# Interface mutations in a minibinder directed at EngB

The starting design was an 80-residue helical minibinder, modelled with its first two helices against the probable GTP-binding protein EngB of Stenotrophomonas maltophilia. All structures and outcomes reported here were computed rather than measured.

Target sequence: MSLLIERARYHLSAHNVRQLPPDEGAEVAFAGRSNAGKSSALNALTRQNALARVSKTPGRTQQLVFFQVTPEAHLVDLPGYGYAKVPLDLQAHWQAFIDKYFRTREALKGLVVVMDIRHPLKDYDRQMLSYAVQRGLPAHALLTKADKLSRSQQMQSLQKVRKELQSAYGDSVSVQVFSGEDRTGVDEARGVIGGWLGLE

Starting binder sequence: GVKLSPEEQDKFLEDTYKYLDYAEELKKKLGKDFEKDYKKFKEYFNKFLGAYALSEDDDEILKAFLEIKKVFEEIYKKYS

Predicted starting complex, target first:
């Protein structure tokens, strides 16, 4: 297991195509609904208490935030979705930017989709997974906040979601339970991400 | 061609949202009396958002910003 993910440091924020770093090396993108636990997951995976908080975009500005793990490897925090304050016109243009990113970014090697274990596979989660599948990218779902459920409830949710993902997307999408609070599944997720980044 | 720093590009976006806030306030206050100017403003606003989000050409981003800025300045002069 690679601990290189703990070296992650803020590199840059990209609000448009022109601001993306050179399309080289490897990167893994993180998507999730607002309040699904994406920030907590990033902090747990990197063992940094405020990594994602520094990255947050106030107001109406949307961005991709790049955290450099090695000179050739990044974690990419995609904009949250479901914010009511984003004007519809801007939301359409950010969706087009995200679509172009998925369709054209060669450095992108995999997608992590963060979902609250109590409310998995919402429409936007499925949209993000579809981007990955259409591009031929592997995807890995984190069923977050697992500490809020009993172990039995965690396994029931995991099995249900895994079956649904297999039916909808085949073998290209995997899933696990996850908790940043008690660190359930952190090592497993690091292994998946590290493999995609070529760290191991 | 023109080279725009990320900070300059983001400043254009911030300014364009200030223009939108002003235009939205006028739309609420003036209704149909502002409708033609509001539609023109929104056309250039969406053109700027498209260029800002998707263009790989700094000249295109700058041109779209100067256009929406000019439309805004005309509105500001007319209604202020």
């Amino acid at each position: 297991m690679s601990l290189l993910i703990e070296r992650a440091r803020y590199h840059l924020s990209a609000h448009n195509v022109r601001q993306l770093p050179p399309d080289e090396g490897a990167e893994v993108a993180f998507a999730g609904r607002s309040n699904a636990g994406k920030s907590s997951a990033l902090n747990a995976l990197t063992r940094q208490n405020a990594l994602a908080r520094v990255s947050k975009t106030p107001g109406r500005t949307q961005q991709l935030v790049f955290f450099q793990v090695t000179p050739e490897a990044h974690l990419v925090d995609l904009p949250g979705y479901g914010y009511a304050k984003v004007p519809l016109d801007l939301q359409a243009h950010w969706q087009a930017f995200i679509d172009k990113y998925f369709r054209t970014r060669e450095a992108l090697k995999g997608l992590v989709v963060v979902m609250d274990i109590r409310h998995p596979l919402k429409d936007y989660d499925r949209q993000m997974l579809s981007y990955a599948v259409q591009r031929g990218l592997p995807a890995h779902a984190l069923l977050t906040k697992a500490d809020k459920l009993s172990r039995s409830q965690q396994m029931q949710s995991l099995q249900k979601v895994r079956k649904e993902l297999q039916s909808a997307y085949g073998d290209s999408v995997s899933v696990q339970v996850f908790s940043g609070e008690d660190r359930t599944g952190v090592d497993e997720a690091r292994g998946v991400i590290g493999g995609w980044l070529g760290l191991e | 061609g023109v080279k725009l720093s990320p900070e300059e590009q983001d400043k254009f976006l911030e300014d364009t949202y200030k223009y939108l806030d002003y235009a939205e306030e006028l739309k609420k206050k003036l209704g149909k009396d502002f409708e033609k100017d509001y539609k023109k403003f929104k056309e250039y606003f969406n053109k700027f958002l498209g260029a800002y989000a998707l263009s790989e050409d700094d000249d295109e981003i700058l041109k779209a910003f100067l256009e929406i800025k000019k439309v805004f300045e005309e509105i500001y002069k007319k209604y202020s």

Binder helix 1 ran from target His15, Asn16 and Gln19 toward Arg60 and Leu90. Helix 2 lay along the helical target surface bearing Leu90, His93, Trp94 and Phe97, and its end formed backbone hydrogen bonds with target Asn16 and Val17. Salt bridges joined binder Asp21, Lys42, Glu56 and Asp58 to target Arg60, Asp89, Lys100 and Arg18, respectively. Each variant was compared with its parent, the best design up to that point.

## A53V and L54F

In binder helix 2, Ala53 touched target Trp94 and shared a backbone hydrogen bond with Val17, while Leu54 rested against target Ala96 and Phe97. When introduced together, A53V and L54F impaired predicted binding, and the starting design remained the parent. The variant could not be placed reliably on the target. A β-branched valine may have suited the helix poorly, or phenylalanine may have fitted less well than leucine, but the effects were not separated.

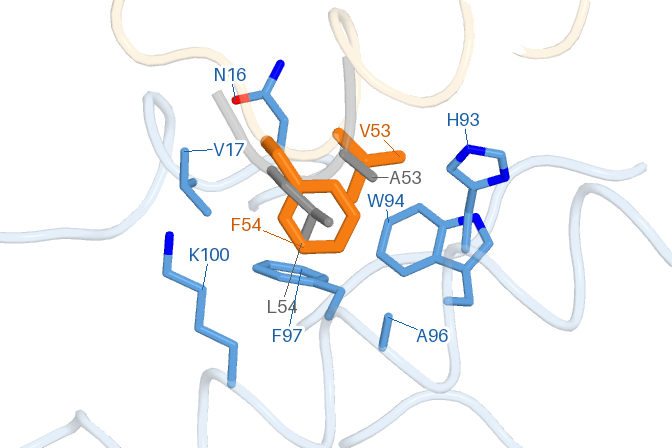
Binder mutations A53V and L54F, with old side chains in gray and new ones in orange, beside target residues in blue, including Val17, Trp94, Ala96 and Phe97. Dashes in these pictures mark polar contacts in a single prediction; the description keeps to bonds found in a majority of the models.

## Q9P and E56V

Binder Gln9, in helix 1, hydrogen-bonded to target Asn16 and Gln19, and binder loop residue Glu56 paired with target Lys100. For the binder carrying Q9P and E56V, the predicted association was about on par with the parent, which was retained.

Pro9 only grazed target Arg18, whereas binder Val56 and Ile61 settled against it. The original polar contacts disappeared, as did those of binder Pro6 with target Gln19 and binder Tyr52 with target Trp94. Either these contributed little or the new packing offset their loss.

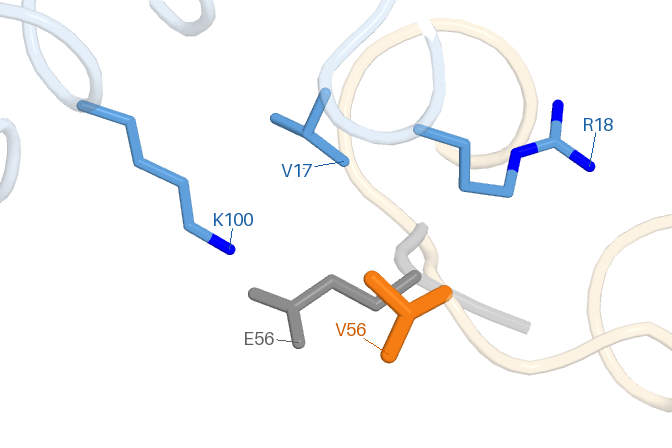
Binder mutation E56V with target Val17, Arg18 and Lys100.

## A53W

Binder Ala53, whose methyl group met target Trp94, was replaced by tryptophan. With A53W included, the binder was predicted to underperform the parent. No dependable binding arrangement emerged. The broad, fused indole ring may have been the wrong shape for this site.

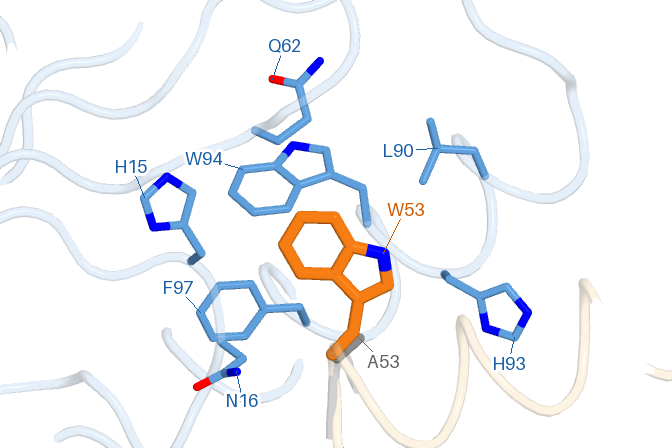
Binder mutation A53W amid target His15, Leu90, His93, Trp94 and Phe97.

## L54Q

Glutamine replaced binder Leu54, which covered target Ala96 and Phe97. L54Q left the modelled hold on the target looser than the parent's. The binder's position became uncertain, plausibly because a polar amide was a poor partner for a methyl group and a phenyl ring.

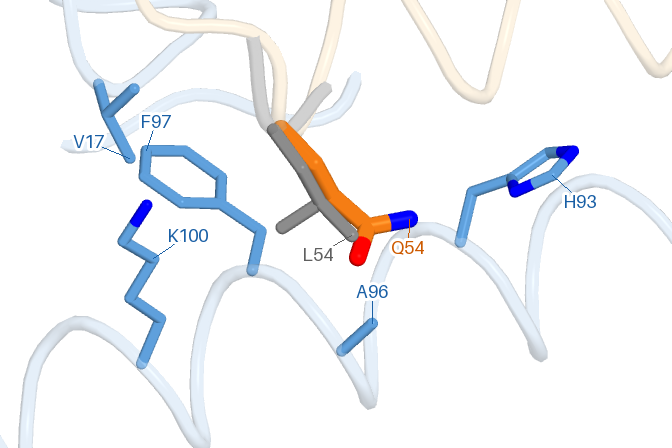
Binder mutation L54Q near target Ala96, Phe97 and Lys100.

## L49H

Binder Leu49, in helix 2, lay against target Leu90 and His93. Judged against the parent, L49H conferred diminished predicted binding. The complex was too uncertain for new contacts to be assigned. A flat, polar imidazole probably could not reproduce the hydrophobic fit of leucine.

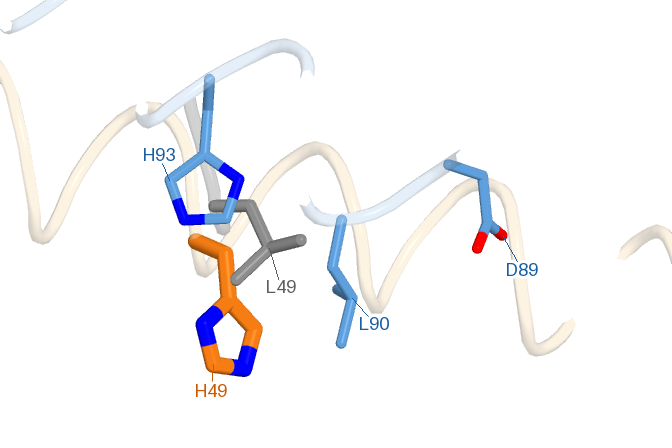
Binder mutation L49H with target Asp89, Leu90 and His93.

## A53G

Glycine removed the methyl group with which binder Ala53 touched target Trp94. When introduced into the parent, A53G impaired computed binding. No reliable placement was obtained. Glycine could in principle still bond to the backbone of target Val17, so lost packing and a more flexible helix end were likelier causes.

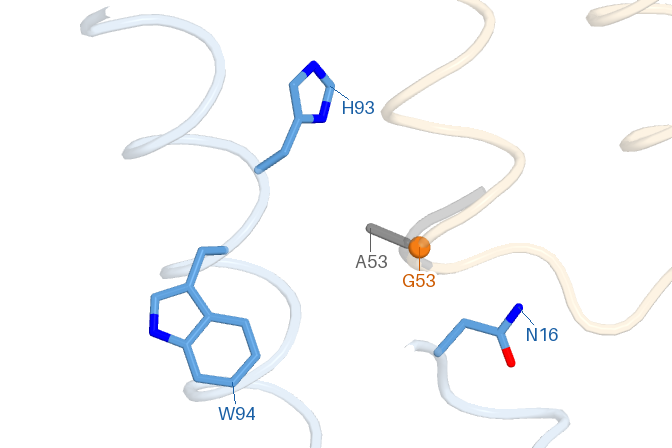
Binder mutation A53G with target Asn16, His93 and Trp94.

## Y52Q

Binder Tyr52, in helix 2, contacted target His15, Asn16 and Trp94 and made a backbone hydrogen bond with Asn16. For the binder carrying Y52Q, the predicted association was disfavored relative to the parent. Its orientation on the target was unresolved. Flexible glutamine presumably lacked the broad surface that the ring had offered.

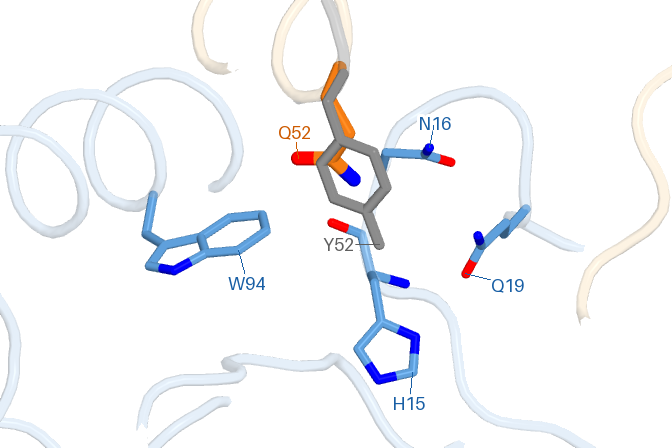
Binder mutation Y52Q, with the variant superimposed on the parent's pose, beside target His15, Asn16, Gln19 and Trp94.

## P6E

Binder Pro6 sat early in helix 1, against target Gln19. With P6E present, the binder was expected to underperform the parent. The model gave no trustworthy contacts. Because the contact with Gln19 had been lost without net cost in the Q9P and E56V variant, the added charge or the loss of proline's rigidity may have mattered more.

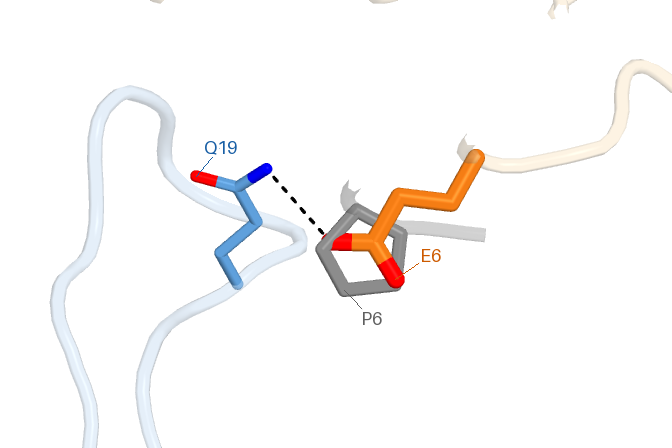
Binder mutation P6E beside target Gln19.

## N46E and S55F

Binder Asn46, in helix 2, touched target Asp89 and made a backbone hydrogen bond with His93, while binder loop residue Ser55 brushed target Val17 and Arg18. Together, N46E and S55F left the predicted hold looser than the parent's. The variant had no well-defined position. Repulsion between the new glutamate and target Asp89 was plausible, although the bulky phenylalanine could also have contributed.

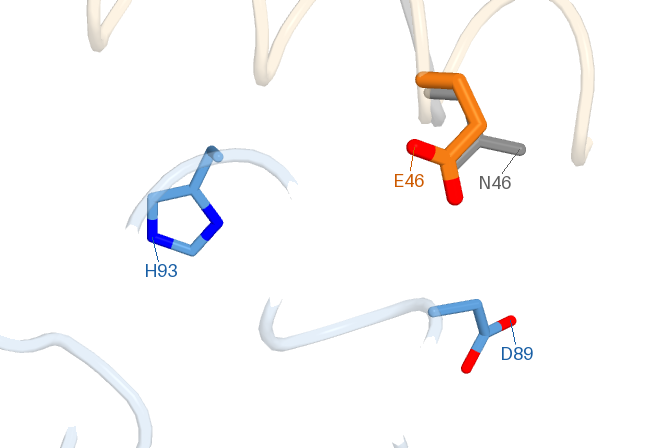
Binder mutation N46E with target Asp89 and His93.

## Y52H

Histidine replaced binder Tyr52, putting a smaller ring in place of the one that met target His15, Asn16 and Trp94. Judged against the parent, Y52H conferred weaker modelled binding. No credible interface was obtained. Taken with Y52Q, this suggested that smaller polar side chains, even aromatic ones, substituted poorly for tyrosine here.

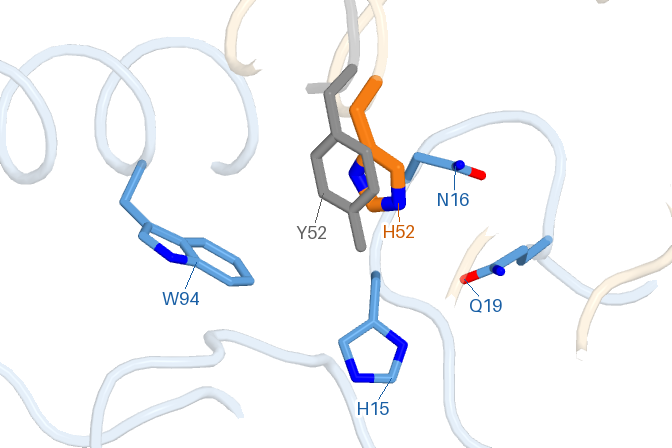
Binder mutation Y52H with target His15, Asn16, Gln19 and Trp94.

## Y17L and D57A

Binder Tyr17, in helix 1, rested against target Arg60 and Leu90, and binder loop residue Asp57 made marginal contact with target Arg18. When introduced together, Y17L and D57A improved predicted binding, and this variant became the parent.

Leu17 kept the contact with target Arg60 but not Leu90, and Ala57 still only skimmed target Arg18. In helix 2, binder Phe45 gained contact with target Asp89, and binder Asn46 exchanged its backbone hydrogen bond for new bonds to target Asp89 and His93. The smaller leucine may have let helix 2 seat better, but neither mutation could be credited alone.

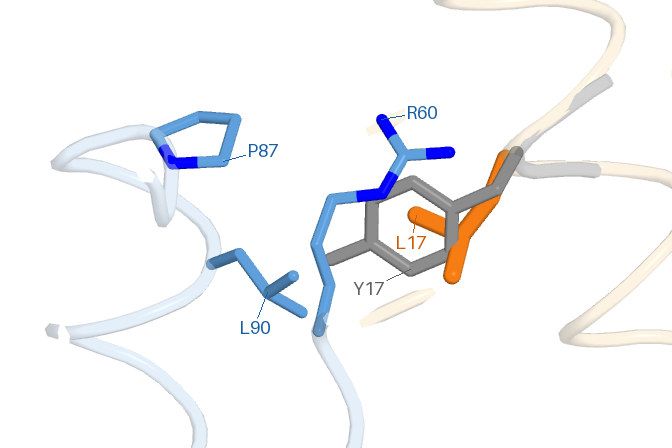
Binder mutation Y17L with target Arg60, Pro87 and Leu90.

## L17A

Binder Leu17, which lay against target Arg60, was shortened to alanine. For the binder carrying L17A, the computed association was strongly disfavored relative to the new parent. The variant could not be positioned with confidence. A methyl group was probably too short to reach the aliphatic part of the arginine.

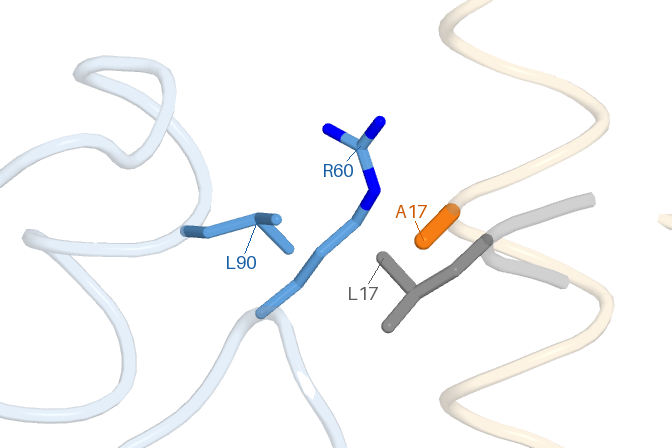
Binder mutation L17A with target Arg60 and Leu90.

## L17M

The same binder leucine, beside target Arg60, was exchanged for the longer, unbranched methionine. With L17M included, the binder was predicted to fall short of the parent. Met17 reached target Pro87 and Leu90 as well as Arg60, but binder Leu13 and Tyr52 lost their packing with target Trp94, and Tyr52 also with target Asn16. The extra reach may have shifted the binder, trading contacts elsewhere for local ones.

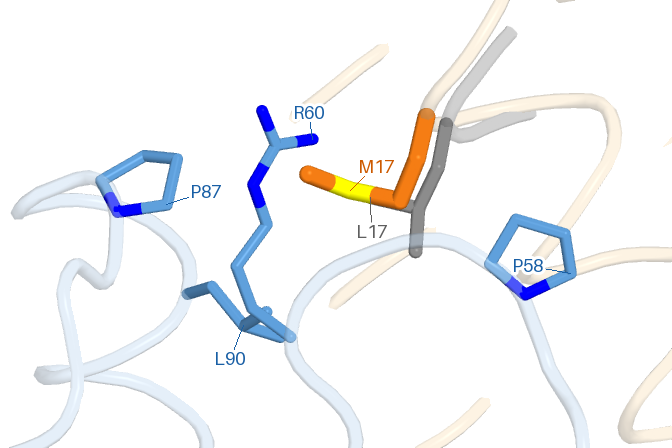
Binder mutation L17M with target Pro58, Arg60, Pro87 and Leu90.

## D10S

In the parent, binder Asp10 of helix 1 hydrogen-bonded to target Gln19. D10S left the predicted hold on the target much looser. No reliable complex emerged. Although serine can form hydrogen bonds, it may have been too short to maintain this one.

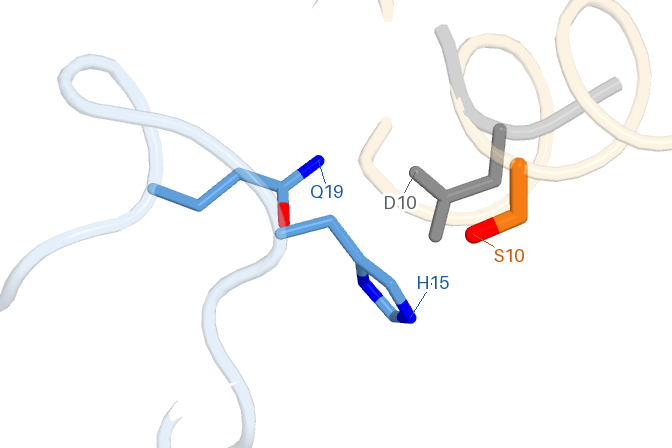
Binder mutation D10S with target His15 and Gln19.

## D10N

Binder Asp10, the partner of target Gln19, was replaced by its neutral amide counterpart. Judged against the parent, D10N conferred improved predicted binding, and it was carried forward with Y17L and D57A.

Asn10 kept the hydrogen bond and added contact with target His15, although binder Leu13 and Tyr52 no longer packed against target Trp94. The site appeared to favor aspartate's length without its charge, perhaps because a neutral group sheds water more easily. L17M had lost the same Trp94 contacts, so their loss alone was unlikely to explain that result.

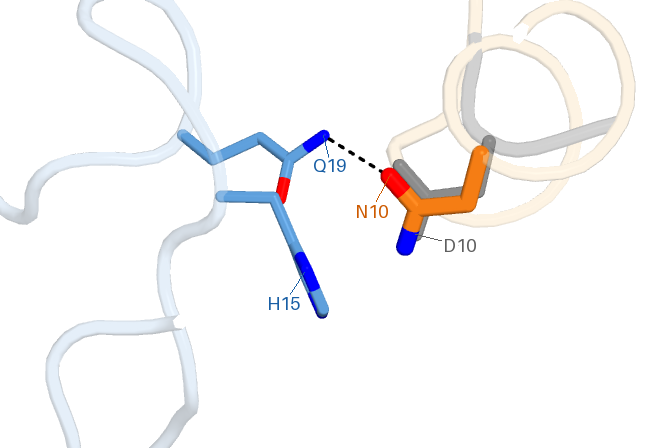
Binder mutation D10N with target His15 and Gln19.

## G50S and L54E

In helix 2, binder Gly50 made a backbone hydrogen bond with target His93, and binder Leu54 contacted target Ala96, Phe97 and Lys100. When introduced together, G50S and L54E severely impaired predicted binding, and neither was kept. The binding geometry was undetermined. A carboxylate on the nonpolar patch was probably costly despite the nearby lysine, consistent with L54Q, but serine might also have crowded target His93.

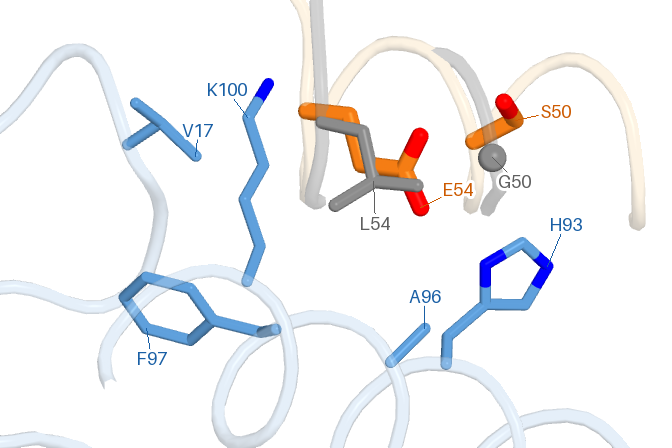
Binder mutations G50S and L54E near target His93, Ala96, Phe97 and Lys100.

## A53Y

In this parent, binder Ala53 touched target His93 and retained its backbone hydrogen bond with target Val17. For the binder carrying A53Y, the predicted association was strongly favored over the parent, and the mutation was kept.

Tyr53 preserved the backbone bond and nestled among target His15, Leu90, His93, Trp94 and Phe97. Its single ring apparently filled a largely aromatic pocket that alanine had left mostly empty. The contrast with tryptophan suggested that shape mattered more than bulk, although A53W had been tested in a different parent.

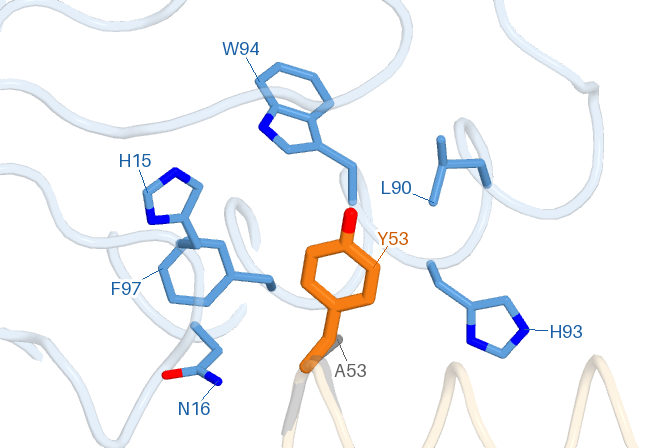
Binder mutation A53Y amid target His15, Leu90, His93, Trp94 and Phe97.

## The design combining D10N, Y17L, A53Y and D57A

The best design overall carried these four mutations. Its predicted binding was far better than that of the starting design, and its interface was modelled with confidence.

Final binder sequence: GVKLSPEEQNKFLEDTLKYLDYAEELKKKLGKDFEKDYKKFKEYFNKFLGAYYLSEADDEILKAFLEIKKVFEEIYKKYS

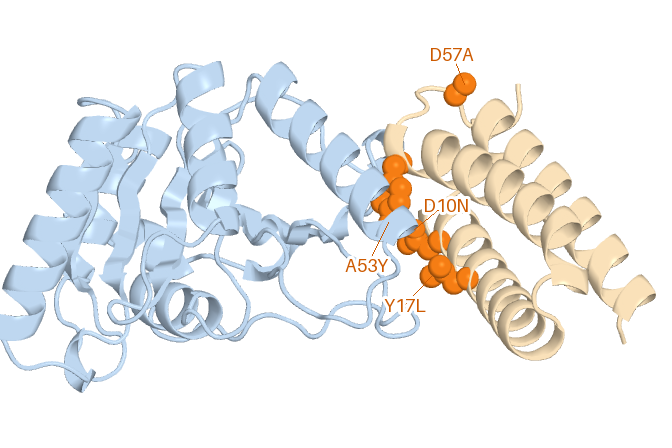
The whole final complex, with the target in pale blue, the binder in pale orange and the side chains that differ from the start as orange spheres.

The predictions favored a hydrophobic and aromatic face on binder helix 2. Tyr53 occupied the pocket around target His93, Trp94 and Phe97, flanked by leucines at binder positions 49 and 54, while binder Tyr52 lay against target Asn16. On helix 1, they favored proline at position 6, a neutral amide at position 10 to reach target Gln19, and leucine at position 17 against target Arg60. Hydrogen bonds from binder Asn46, backbone bonds to target Asn16 and Val17, and the original salt bridges completed the interface, although binder Gln9 and Glu56 could be replaced together at little predicted cost.

The predictions argued against polar replacements at binder positions 49, 52 and 54, glycine or tryptophan at 53, glutamate at 6, and methionine at 17. Shortening position 10 to serine or position 17 to alanine was especially costly. A53V, L54F, N46E, S55F, G50S and L54E were disfavored in pairs, so their individual effects remained uncertain.